# Designing a minibinder against an integrase SAM-like N-terminal domain

The target was a bacterial integrase SAM-like N-terminal domain-containing protein.

Target sequence: MSKNIYRGPFKDNLQSYIELKRAVGYKFDTEESNLERFDRFMLQKHPEATALTKEIVLDWCNKKTYEARANQLCRASLIRQFGKYLDSIGIEAYVIPKGYYESFLFRTKRFSSGLEQDISPFA

Starting minibinder: SLEEIREILRRMLKLLQVLIDDSEDLKKFSGNPLSPKVAKILKKIYRRFARIYQRITKILKKQ

Structure prediction before any mutation:
Amino acid sequence: MSKNIYRGPFKDNLQSYIELKRAVGYKFDTEESNLERFDRFMLQKHPEATALTKEIVLDWCNKKTYEARANQLCRASLIRQFGKYLDSIGIEAYVIPKGYYESFLFRTKRFSSGLEQDISPFA
Amino acid sequence: SLEEIREILRRMLKLLQVLIDDSEDLKKFSGNPLSPKVAKILKKIYRRFARIYQRITKILKKQ
């Protein structure tokens, strides 16, 4: 297996998440690169974190200087998915609502984990 | 116990949602979505586990 390139507080979770996604058939190369940037952010700003808190997620997702809106949306969507993964394995994670940065007229469901113990209908 | 089995199923169902999740945002950036054949299989597995979860829930409510 490839070596773990991550160094931050979620290094093992990031590696397992990518391995799992690739095992079911996702290529996941772009996502791996963006998760490397997230890992460095966590190592620099939140090295002792044990949970993916709302404050951490929003800090990560804030628009960067000279960043295109599309890239901000990608970063938010990726961390939303990683947050759902962490929740599925019992690690506290804020799952940013779908579409949080897209339109001020609409918001998607904000909490998909834990509180209601929802089972998504794929029937 | 049945309660423990139910909790394991709940976590497995959440994990299956992560694997099946076909976010439109990530599809635009990744370009390599899950194959329709694999997605269909995972959804079938999800439905089977969800049915077992529901049956266990009913049994526990009768206690």

All structures and all gains or losses in binding were computed, and none was checked by experiment.

## The first helix and its surroundings

Round 1 introduced V18M in the binder's first helix, where valine rested against target K84 and Y85 and made a backbone hydrogen bond to target K21. Predicted binding was weaker, so the starting design remained the running best. Methionine kept the packing and reached target Y17, but the hydrogen bond disappeared and the binder shifted, with its S23 and L26 leaving target S77. The longer side chain probably could not fit without moving the helix.

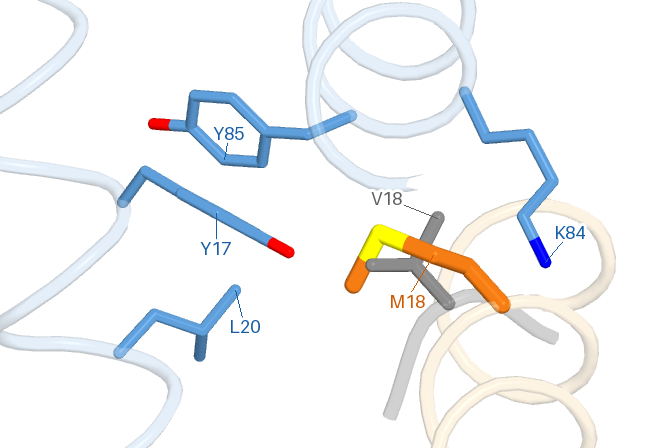
V18M, with the old side chain in gray, the new one in orange, and target Y17, L20, K84 and Y85 in blue. These views use one predicted model apiece and draw its polar contacts as dashes; a bond that most other predictions lack is treated as absent in the text.

Round 2 combined Q17R with R47D in the third helix. Binder Q17 had touched target S120 and F122, while binder R47 hydrogen-bonded to the backbone of that same phenylalanine. The pair scored below the running best. Both replacements still reached target F122, and the arginine added hydrogen bonding to target S120. However, the binder shifted and lost contacts at target S77, which may have outweighed the gain. Neither mutation was tested alone.

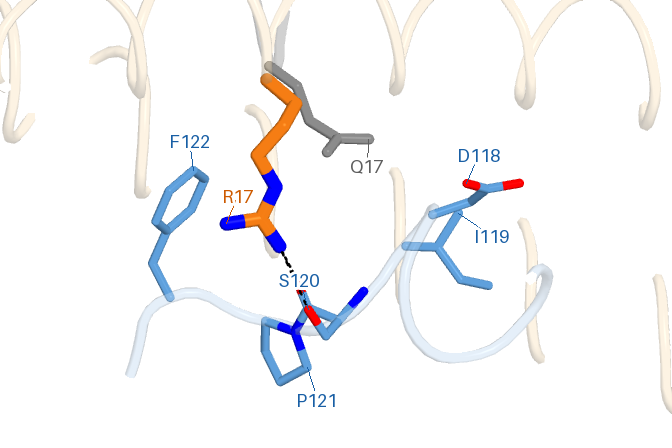
Q17R beside target I119, S120, P121 and F122.

In round 3, K14M replaced a first-helix lysine that formed a salt bridge with target D87 and leaned on target S88. Predicted binding was far stronger, and the mutation was carried forward. Methionine packed against target K84 and S88, binder R10 took over the bridge to target D87, and binder R11 and L15 settled against target S88. A nonpolar side chain likely suited this spot because it could lie along the hydrocarbon stem of target K84 without bringing another positive charge close.

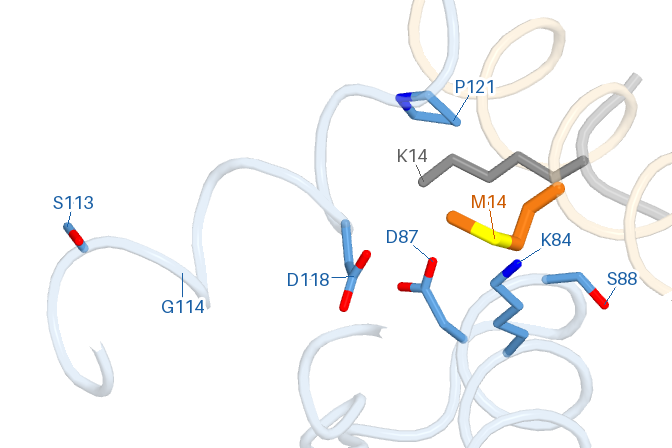
K14M among target K84, D87, S88 and P121.

Round 4 tested R10M, changing the arginine that now paired with target D87 and touched target F122. This was predicted to be very harmful, and the variant could not be placed reliably on the target. With binder K14 already replaced, losing R10 plausibly left target D87 without a charged partner.

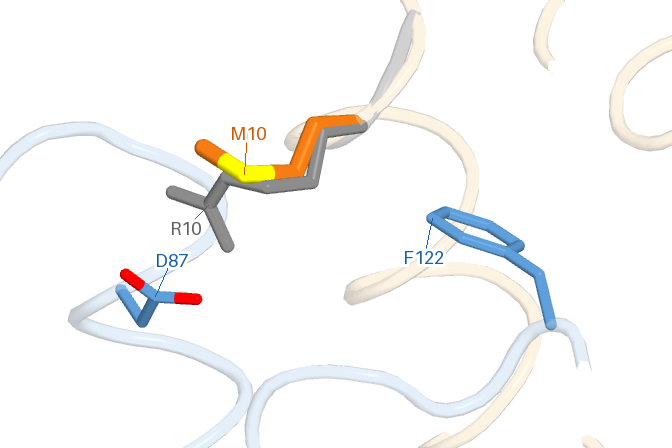
R10M overlaid on the earlier pose, near target D87 and F122.

## The third helix and the region facing target Y26

Round 5 made Q54S at a third-helix position with no consistent target contact. It was predicted to be harmless, but brought no gain and was not kept. Serine made no lasting contact either, which probably explains the tolerance. A hydrogen bond appeared elsewhere, between binder R11 and the backbone of target S88, without evident benefit.

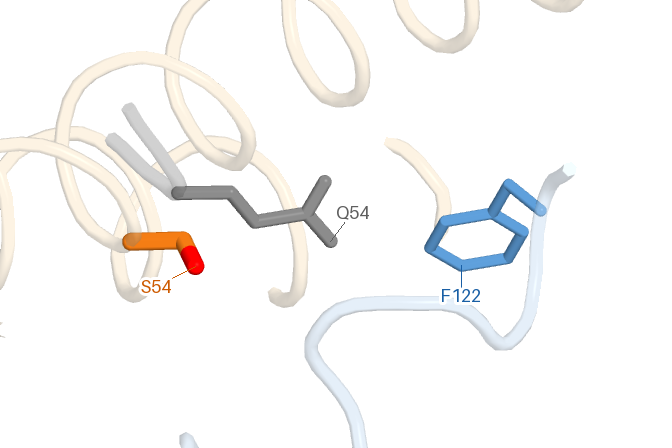
Q54S, shown with target F122.

Round 6 paired I20W with Q54V. Binder I20, at the end of the first helix, only grazed target Y26, and binder Q54 lay outside the interface. The variant scored far below the running best. Tryptophan made a backbone hydrogen bond to target Y26, while valine found no steady partner, so the contacts do not explain the drop. Either tryptophan's bulk or valine's poor helix propensity could have contributed.

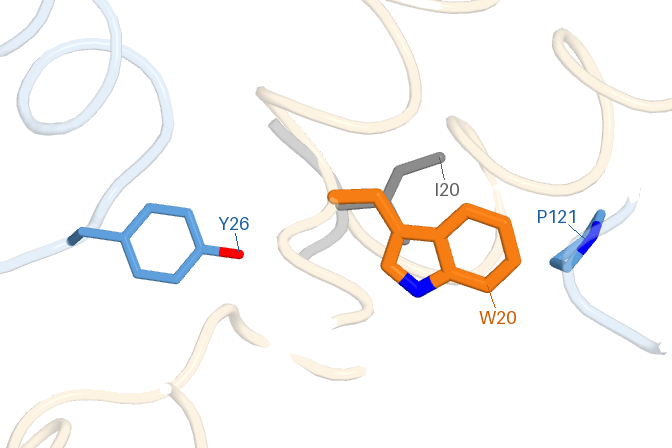
I20W next to target Y26 and P121.

In round 7, L26Q put a polar side chain in place of a second-helix leucine that lay against target S77. Predicted binding was about the same, and leucine stayed. Glutamine touched target Y26 instead, while binder D25 gained packing with target S77 and binder D21 lost it with target Q81. These small exchanges may have cancelled out.

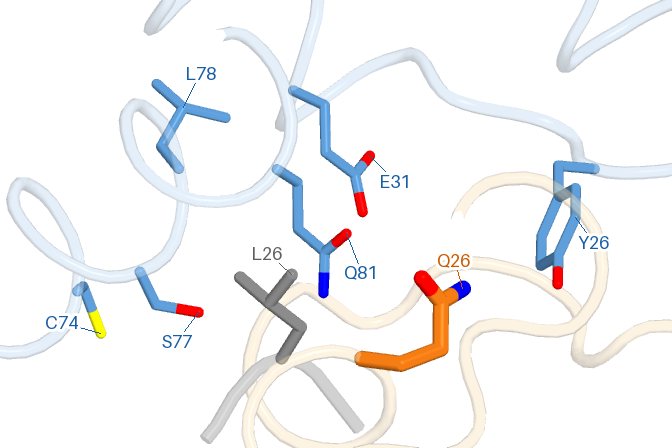
L26Q among target Y26, C74, S77, L78 and Q81.

Round 8 tried I20V, shortening the isoleucine that brushed target Y26. The mutation was expected to reduce affinity. Valine touched target F122, and binder F29 lost contact with target T30. Since isoleucine had so little direct contact, it may have mattered more for the binder's own packing and the placement of the second helix.

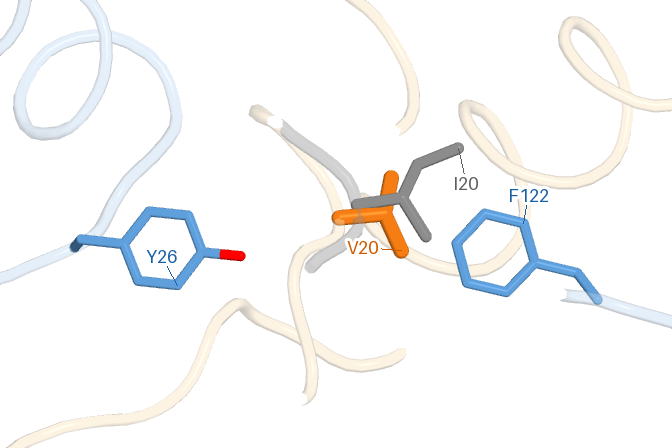
I20V with target Y26 and F122.

## The loop at L34 and the helical packing surfaces

Round 9 introduced L34K in the loop after the second helix, where leucine sat against target V24 and Y26. Predicted binding was far weaker, and no convincing bound arrangement emerged. Leucine had covered a nonpolar patch, where a charged lysine would likely pay heavily for shedding water.

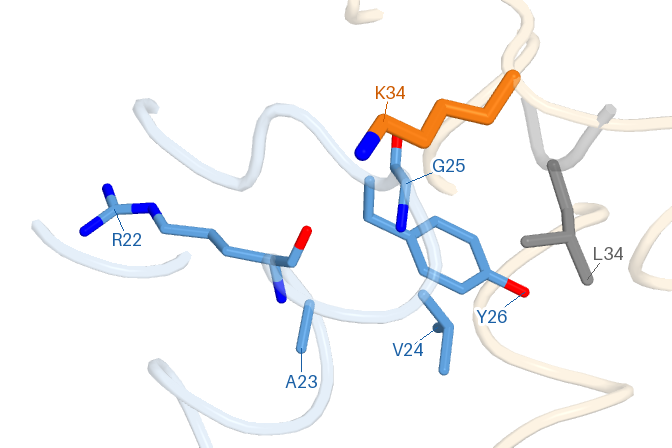
L34K superimposed on the earlier pose, by target V24, G25 and Y26.

Round 10 brought R11L and F29Y together. Binder R11 had leaned on target S88, and binder F29, in the second helix, on target T30 and C74. The combination was predicted to be very harmful and left the binding geometry uncertain. Tyrosine's hydroxyl may have lacked room or a partner, or arginine may have been needed near the acidic target D87. The two effects could not be separated.

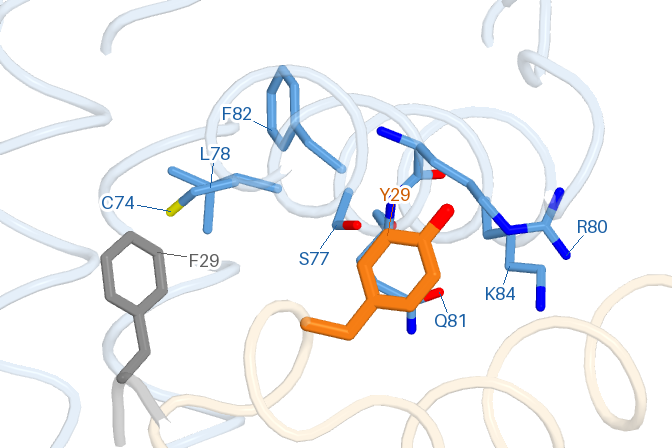
F29Y laid onto the earlier pose, with target C74, S77, L78 and Q81.

In round 11, L15F changed a leucine nestled among target L20, Y85 and S88, and L26P changed the one touching target S77. Together they were expected to reduce affinity sharply. Phenylalanine lost target Y85, proline made no stable contact, and the binder moved, breaking the hydrogen bond from its D25 to target S77. Because glutamine had been tolerated at binder position 26, helix distortion by proline seems likelier than a need for leucine there, though the larger ring at position 15 could also have been responsible.

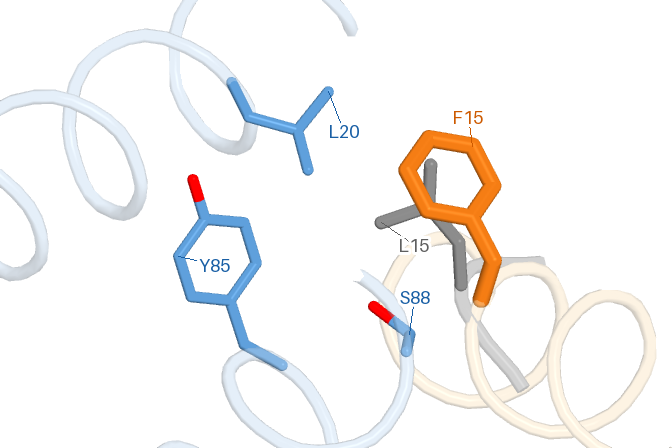
L15F beside target L20, Y85 and S88.

Round 12 combined L15H and V18R. The original binder residues jointly covered target Y17, L20, K84, Y85 and S88. This variant scored far below the running best and had no dependable placement. Both mutations put polar groups onto a largely nonpolar surface, and arginine may also have been repelled by target K21 and K84.

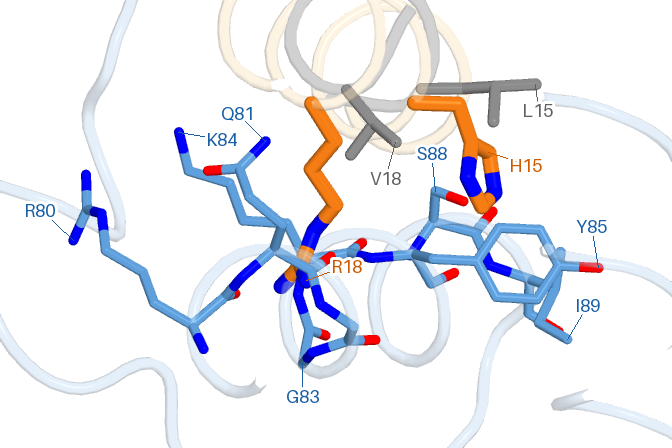
V18R and L15H overlaid on the earlier pose, near target Q81, K84, Y85 and S88.

Round 13 made V18E alone, replacing the valine that contacted target Y17, K84 and Y85 and hydrogen-bonded through its backbone to target K21. Predicted binding was far weaker, with no trustworthy model of the complex. The nearby target lysines apparently could not compensate for burying a carboxylate. Taken with methionine and arginine, this suggested a site that needs a side chain both compact and nonpolar.

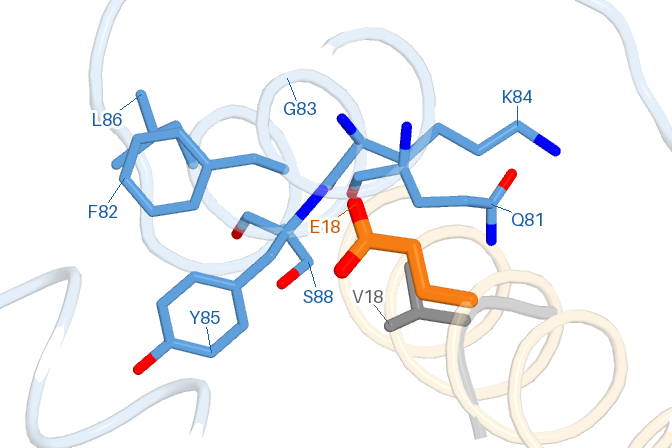
V18E superimposed on the earlier pose, with target Q81, K84, Y85 and S88.

## Position 14, the second helix and the adjoining loop

Round 14 paired M14V with S30N. Binder M14 lay against target K84 and S88, and binder S30, in the loop, hydrogen-bonded to target E31. The pair was expected to enhance affinity, and both mutations entered the running best. Valine kept methionine's partners, whereas asparagine only skimmed target E31. A less flexible side chain might provide the same packing at a lower entropic cost, but the contacts offer no clear explanation, and neither mutation can be credited alone.

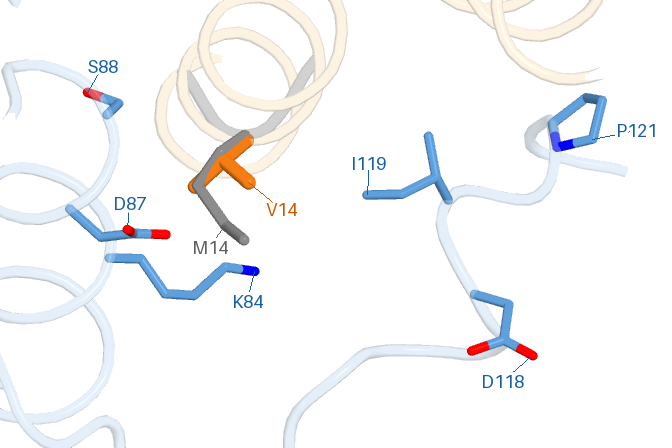
M14V among target K84, D87, S88 and P121.

Round 15 tested D25Y in the second helix. The aspartate touched and hydrogen-bonded to target S77, but sat near the like charge of target E102. The variant scored about level with the running best and was not adopted. Tyrosine packed against target L73 and E102 and hydrogen-bonded to the latter, while binder S23 picked up the bond to target S77. One set of interactions seemingly replaced another of similar value.

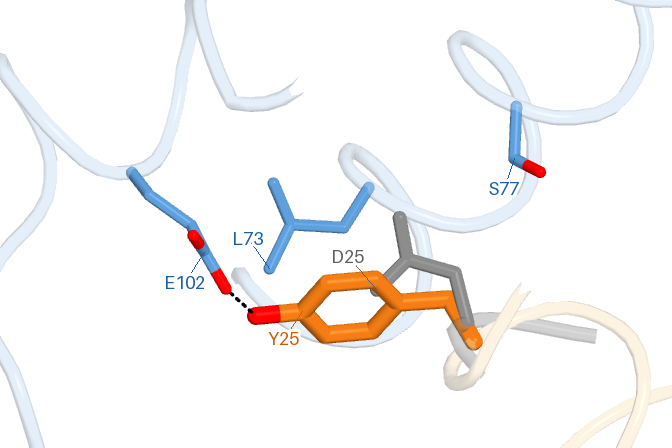
D25Y next to target L73, S77 and E102.

In round 16, R11A trimmed the arginine resting on target S88, and N32Y enlarged a loop residue in light contact with target G25, Y26 and K27. The pair was predicted to be very harmful, and the binder's position could not be established. An aromatic ring may have crowded the target loop. Equally, this round and round 10 both removed binder R11, so its loss remained a possible cause.

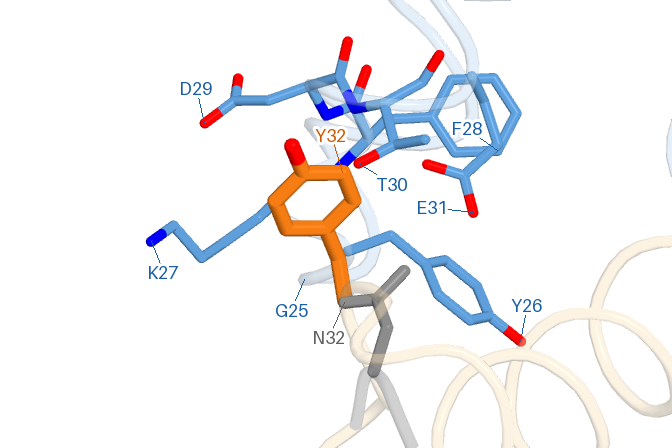
N32Y laid onto the earlier pose, by target G25, Y26, K27 and E31.

Round 17 combined N32F with Y46F in the third helix. Binder N32 skirted the target loop from G25 to K27, and binder Y46 made only glancing contact with target I119, P121 and F122. Predicted binding was far weaker, again without a reliable complex. This fitted the idea that a ring was too bulky at binder position 32, although removing the tyrosine hydroxyl might also have mattered.

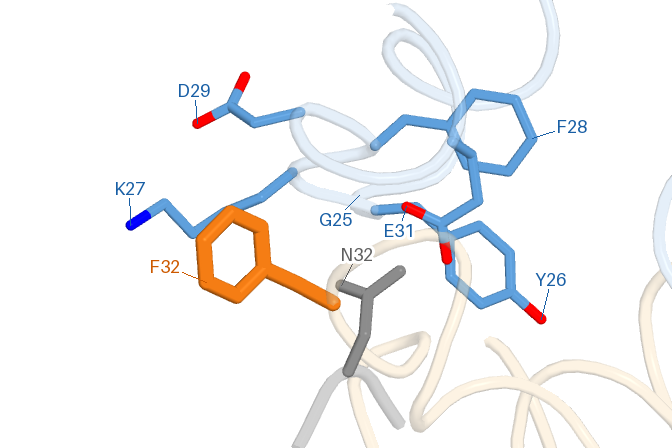
N32F overlaid on the earlier pose, with target G25, Y26, K27 and F28.

Round 18 made D25E and N32Q, lengthening both the aspartate bonded to target S77 and the asparagine beside target G25, Y26 and K27. The pair was predicted to be harmless but no better, and the running best stood. Glutamate kept the hydrogen bond and reached target L73 and C74, though it remained near target E102. Glutamine just brushed target G25. Preserving each residue's chemistry probably made the extra length acceptable.

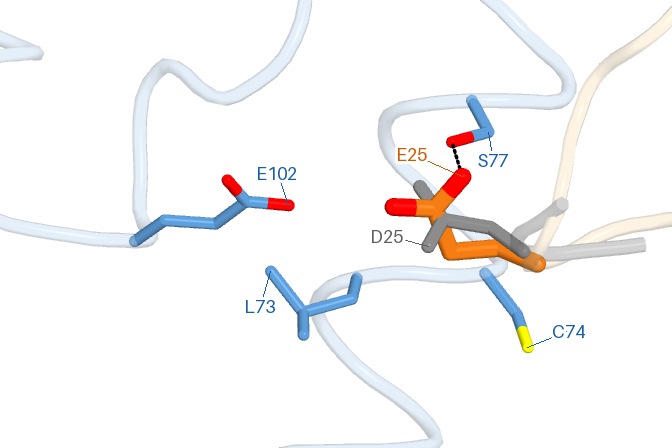
D25E among target L73, C74, S77 and E102.

## The whole interface

The best design overall came from round 14. It differed from the start by K14V, reached through methionine, and S30N. Its predicted binding was far stronger than that of the starting design, and its interface was modelled with confidence.

Final minibinder: SLEEIREILRRMLVLLQVLIDDSEDLKKFNGNPLSPKVAKILKKIYRRFARIYQRITKILKKQ

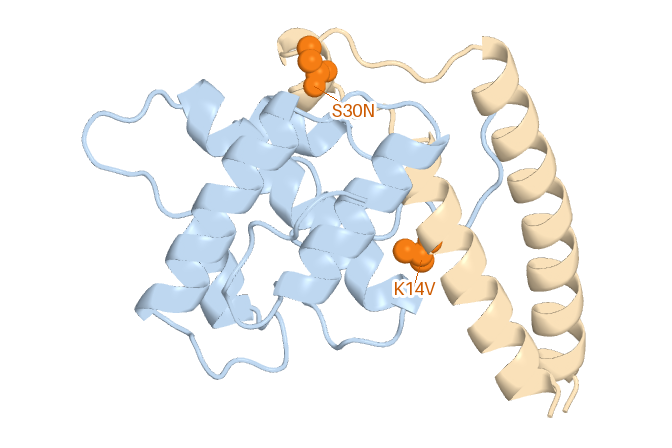
The final complex, with the target in pale blue, the binder in pale orange, and the side chains changed by K14V and S30N as orange spheres.

The predictions favored a binder whose first helix presents an aliphatic face, made of V14, L15, V18 and L19, to target Y17, L20, V24, K84, Y85 and S88. The clearest gain came from making binder position 14 nonpolar, with R10 supplying the positive charge for target D87. Single mutations also supported a compact valine at binder position 18, isoleucine at 20, and a hydrophobic leucine at 34 over target V24 and Y26. In the final model, binder D21 also formed a salt bridge with target K21, and binder F29 lay against target T30 and C74. Binder positions 25, 26 and 54 tolerated some substitutions without improving the design.

The predictions argued against charge at binder positions 18 and 34, extra length at 18, and removal of R10. With less certainty, since these mutations came in pairs, they also disfavored aromatic rings at binder positions 15, 20 and 32, tyrosine at 29, proline in the second helix, and loss of R11.